The target is a pyrroline-5-carboxylate reductase catalytic N-terminal domain-containing protein from the Terrabacteria group.

Target sequence: MAVPYPALASLAKQYQAELAGKIVVDITNPLNFETWDELVVPADSSAAQQLQKLLPESKVLKAFNNNFAATLQSGKIGELPTTVLVAGDDEDAKAAFKSVLASSALRVLNASKLKRAREMEATGFLQMTLAASEQIGWDGGFGVVGANK

Starting binder: GRSPFFNSGIAILDVDDDGNKILVAVFYDPFDDILDFVVFLQDDDGNVRIYRFVAPYIEDDDELREELEPILRERFGDDYEEILDIIMLIVRR

All structures and binding effects here are model predictions, and experiments might show otherwise.

Step 1 changes the starting binder, our first reference: S to D at position 3, L to R at 23 and R to K at 93. S3 has no lasting contact, L23 rests on target F64, F97 and V100, and R93 grazes target Y15. The variant scores far below the reference. No reliable pose emerges, plausibly because arginine brings a charge into a hydrophobic patch.

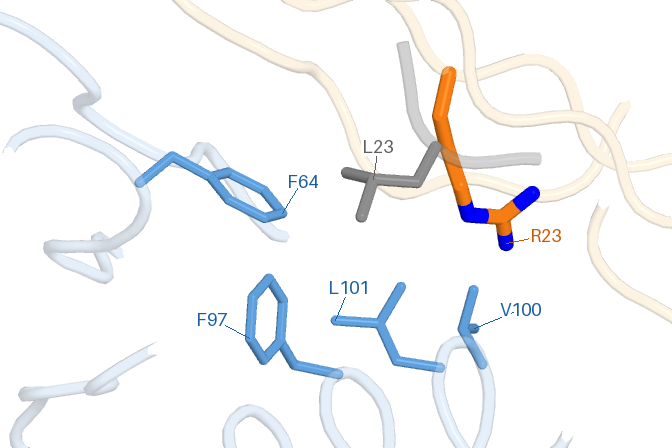
L to R at position 23 beside target F64, F97, V100 and L101, with the old side chain gray, the new orange and target residues blue. In every panel, a dashed line is a polar contact in that particular model; a bond that most other predictions lack is treated as absent in the text.

Step 2 substitutes N to L at position 7, A to S at 11 and L to R at 89. N7 is free, A11 pairs backbones with target V25, and L89 lies against target E18, L19 and K22. Predicted affinity decreases. R89 forms a salt bridge with target E18, but S11 loses the pairing, which may matter more.

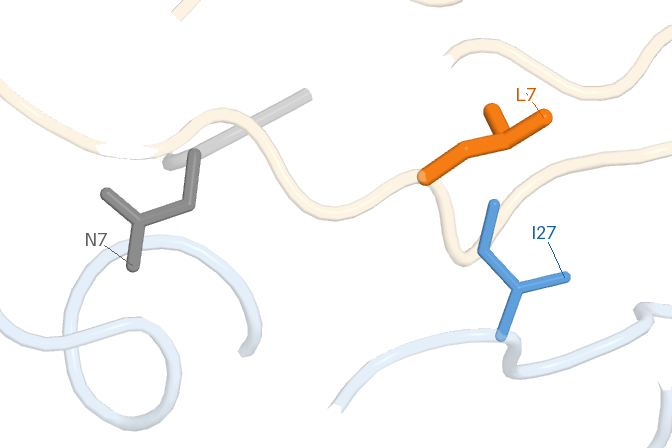
N to L at position 7 near target I27, with the old binder overlaid on the new pose.

Step 3 tries G to I at position 9 and F to Y at 31. G9 makes a backbone hydrogen bond with target I27, and F31 contacts target W36. This design is predicted to bind worse. Both interactions disappear; a branched side chain at 9 may hold the strands apart.

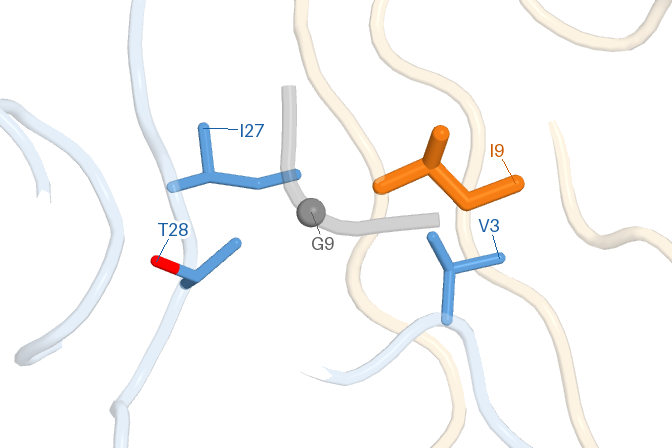
G to I at position 9 near target V3, I27 and T28.

Step 4 pairs L to F at position 13 with F to A at 27. L13 bonds to the backbone of target I23 and nestles among I23, A96 and V100, while F27 covers target I27, A69 and L72. Predicted affinity decreases sharply. F13 keeps those contacts, but A27 only brushes target I27 and binder G9 loses its hydrogen bond. Removing the ring probably leaves a hydrophobic gap.

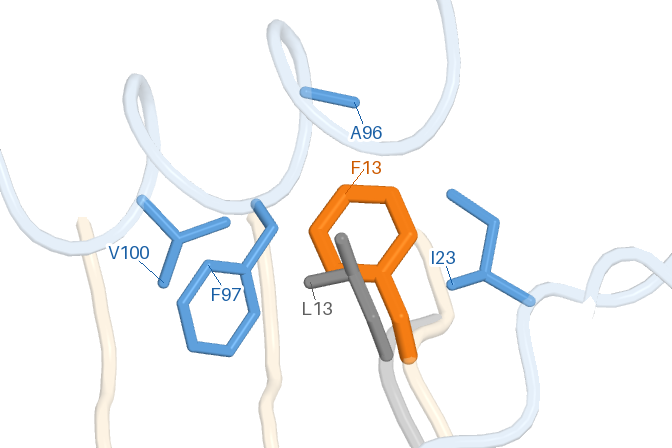
L to F at position 13 among target I23, A96, F97 and V100.

Step 5 makes I to L at position 12 and L to A at 89. I12 skims target L19, K22 and I23; L89 leans on target E18, L19 and K22. The result scores far below the reference. L12 settles against target L19, but A89 touches nothing steadily, suggesting alanine is too short here.

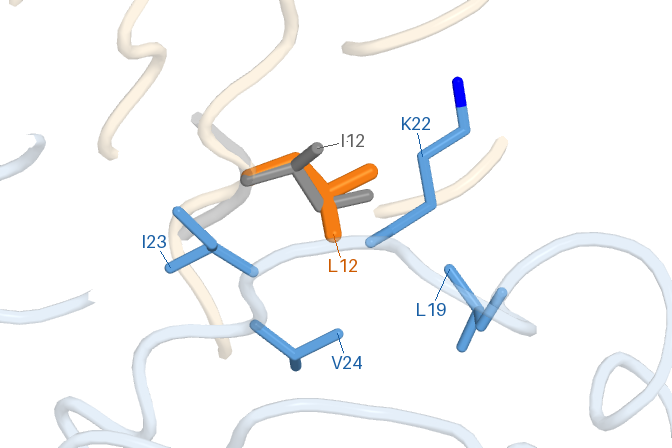
I to L at position 12 beside target L19, K22, I23 and V24.

Step 6 brings I to L at positions 10 and 90, and R to E at 92. I10 contacts target V24, I90 has no steady partner, and R92 bonds to target Y15 and forms a salt bridge with E18. The variant is predicted to bind worse. L10 adds target L8, and E92 still hydrogen-bonds to Y15, but the salt bridge is gone. Like charges near E18 are a likely cost.

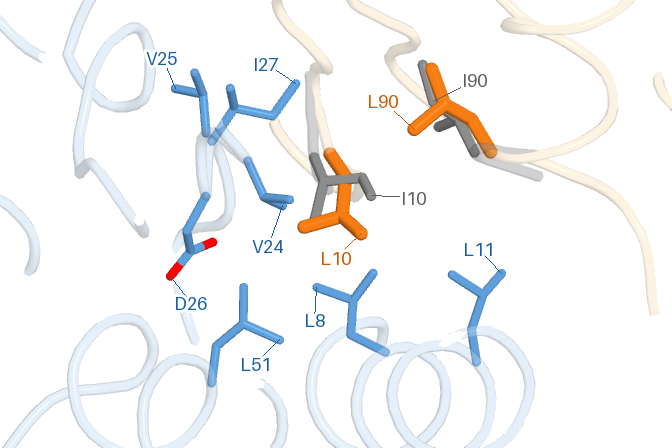
I to L at positions 10 and 90, with target L8, L11, V24, V25, D26, I27 and L51.

Step 7 combines L to F at position 13 with F to I at 31, where the old residues meet target I23, A96 and V100, and target W36, respectively. It scores below the reference. Both new residues retain these partners, yet binder K21 leaves target A96 and S99, as in step 4. The larger ring at 13 may displace it.

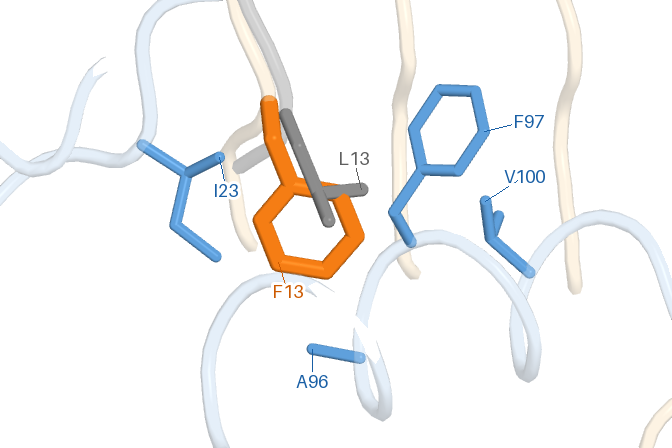
L to F at position 13, with target I23, A96, F97 and V100.

Step 8 introduces A to G at position 11, L to I at 89 and R to N at 93. A11 pairs with and rests on target V25, L89 meets target E18, L19 and K22, and R93 grazes target Y15. Predicted affinity increases, and this becomes the reference. G11 keeps the backbone bond, I89 and N93 touch only lightly, and binder L13 gains target F97. Glycine may let the strand sit closer, though no substitution is tested alone.

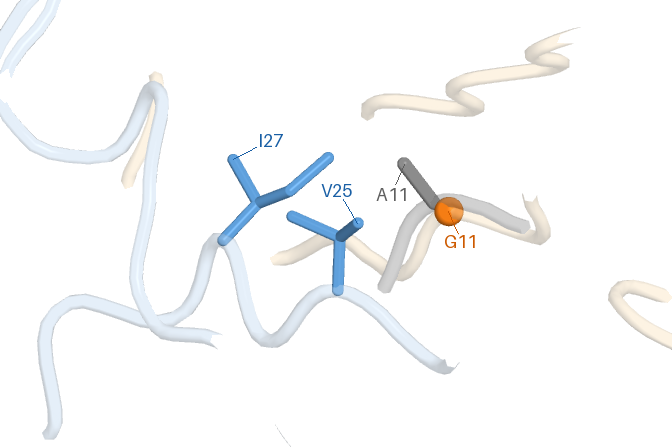
A to G at position 11 beside target V25 and I27.

Step 9 changes S to G at position 3 and L to I at 64, neither in steady contact with the target. The design scores above the reference and replaces it. The new residues remain unengaged, but the pose shifts, bringing binder P30, V38 and I50 against target F33, A69 and Q73, respectively. Any benefit seems indirect.

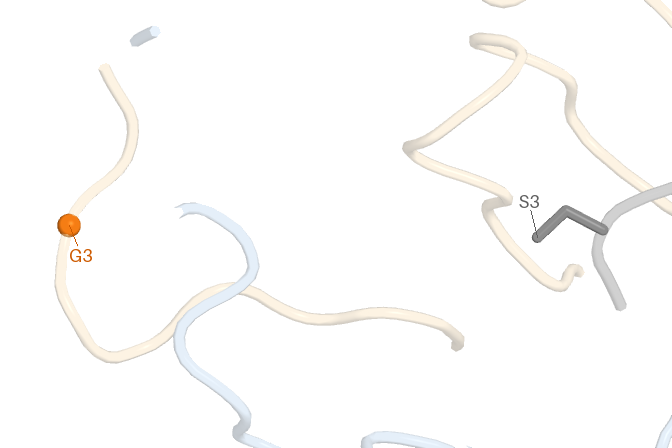
S to G at position 3, with the old binder overlaid on the new pose and no target residue close enough to draw.

Step 10 tests P to L at position 4 and N to Q at 7. P4 has no lasting partner, and N7 skims target T28. Predicted affinity is about unchanged, so the reference stays. Q7 reaches target F33, perhaps offsetting binder contacts lost at target Q73, V100 and S103.

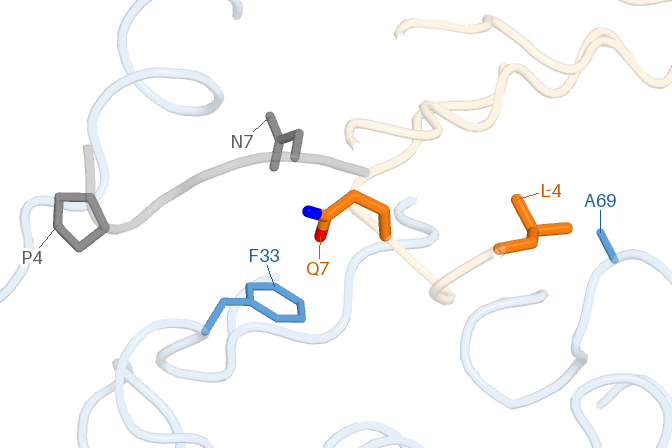
P to L at position 4 and N to Q at 7 near target F33 and A69, with the old binder overlaid on the new pose.

Step 11 substitutes F to Y at position 27 and R to L at 52. F27 sits among target I27, F64, A69 and L72, and R52 lies along target A69, A70 and Q73. The variant is predicted to bind much worse. The pose shifts, with Y27 keeping only target I27 and L52 only Q73. Together with step 4, this suggests position 27 needs bulk without a polar hydroxyl, though the shorter side chain at 52 may contribute.

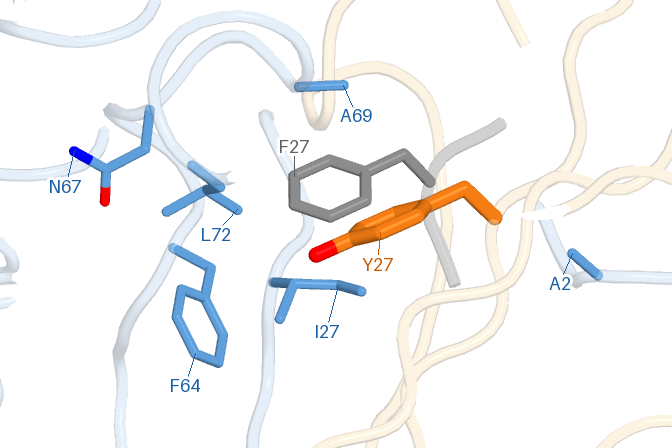
F to Y at position 27, with target A2, I27, F64, N67, A69 and L72.

Step 12 makes I to L at position 10 and L to V at 72. I10 lightly touches target V24 through I27 and L51; binder L72 has no steady target contact. Predicted affinity increases, giving a new reference. L10 now rests on target M1 and V24, and binder F5 gains target W138. Leucine may fit better here, in which case its companion substitutions or the different background could explain step 6.

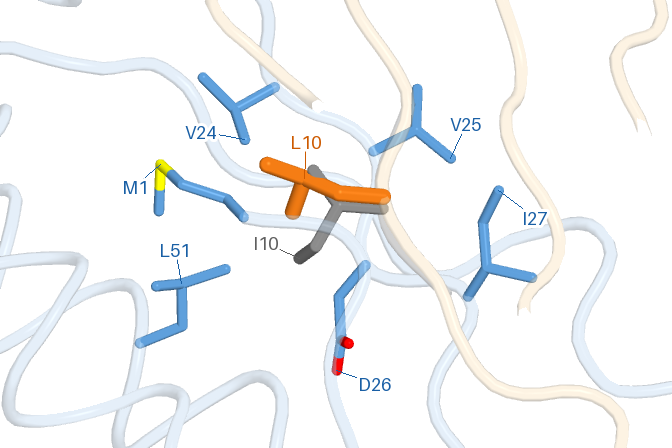
I to L at position 10 among target M1, V24, V25, D26, I27 and L51.

Step 13 tries I to F at position 12 and A to W at 25, which contact target L19 and F64, respectively. The design scores far below the reference. It has no dependable pose; tryptophan probably cannot fit where alanine already reaches the target.

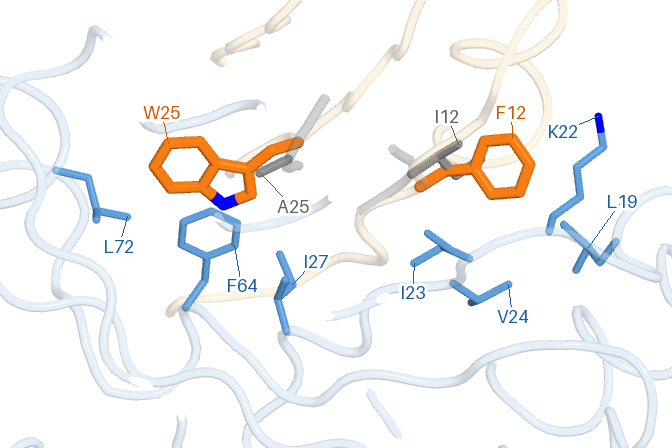
I to F at position 12 and A to W at 25, with target L19, K22, I23, V24, I27, F64 and L72.

Step 14 pairs R to Y at position 2 with L to W at 13. R2 is unengaged, while L13 contacts target I23, A96, F97 and V100. Predicted affinity decreases steeply. Y2 finds no partner, W13 loses target F97, and binder K21 again leaves target A96 and S99. As with phenylalanine, crowding is the likely reason.

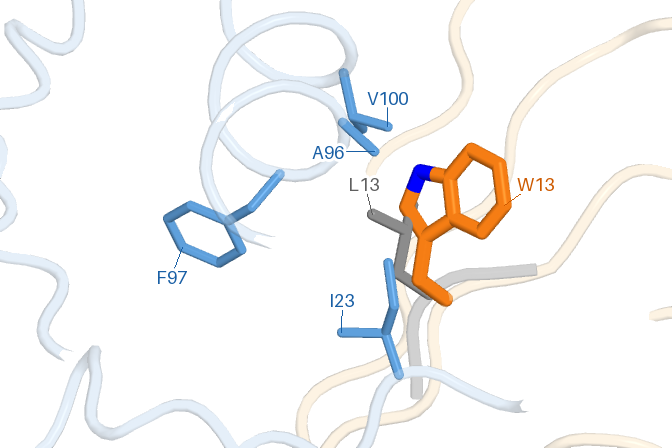
L to W at position 13 among target I23, A96, F97 and V100.

Step 15 brings F to Y at position 6, P to E at 30 and I to L at 34. F6 lies against target F33, W36 and M128; the others have no steady contact. The variant scores level with the reference and is not kept. Y6 moves to target N29, A69 and L72, while binder A25 and F40 lose target F64, so gains and losses may cancel.

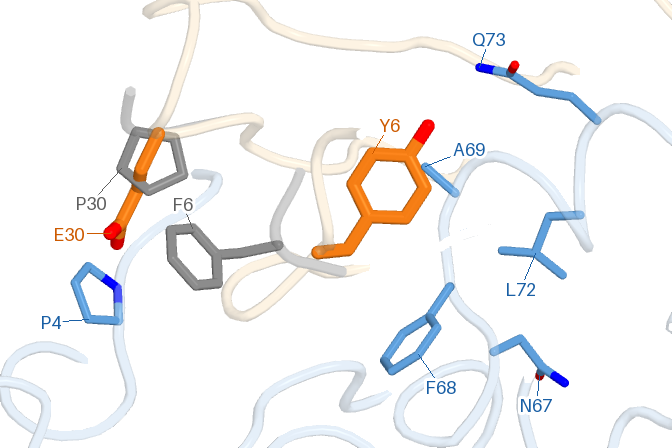
F to Y at position 6 and P to E at 30, with target P4, N67, F68, A69, L72 and Q73 and the old binder overlaid on the new pose.

The best design is that of step 12, which also carries the substitutions of steps 8 and 9. It is predicted to bind far better than the start, with a confidently modelled interface.

Final binder: GRGPFFNSGLGILDVDDDGNKILVAVFYDPFDDILDFVVFLQDDDGNVRIYRFVAPYIEDDDEIREELEPIVRERFGDDYEEILDIIMIIVRN

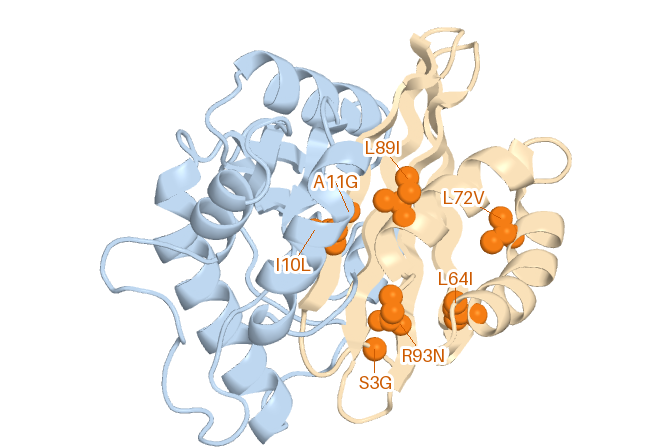
The final complex, with the target pale blue, the binder pale orange and side chains that differ from the start as orange spheres.

The predictions favor a binder strand whose positions 9, 11 and 13 pair backbones with target I27, V25 and I23, with glycine at 9 and 11 and leucine at 10 and 13. Beside it, binder L23, A25, F27 and F40 cover the hydrophobic surface around target F64, while binder F5, F6 and F31 gather at target W36. At the edge, binder D14 and R92 complement the charges of target K22 and E18, and position 89 appears to suit leucine or isoleucine.

Since substitutions were always tested together, the cautions are inferences. The predictions disfavor aromatic rings at 13, bulk at 9 or 25, serine at 11, charge at 23, alanine or tyrosine at 27, alanine or arginine at 89, and an acid at 92.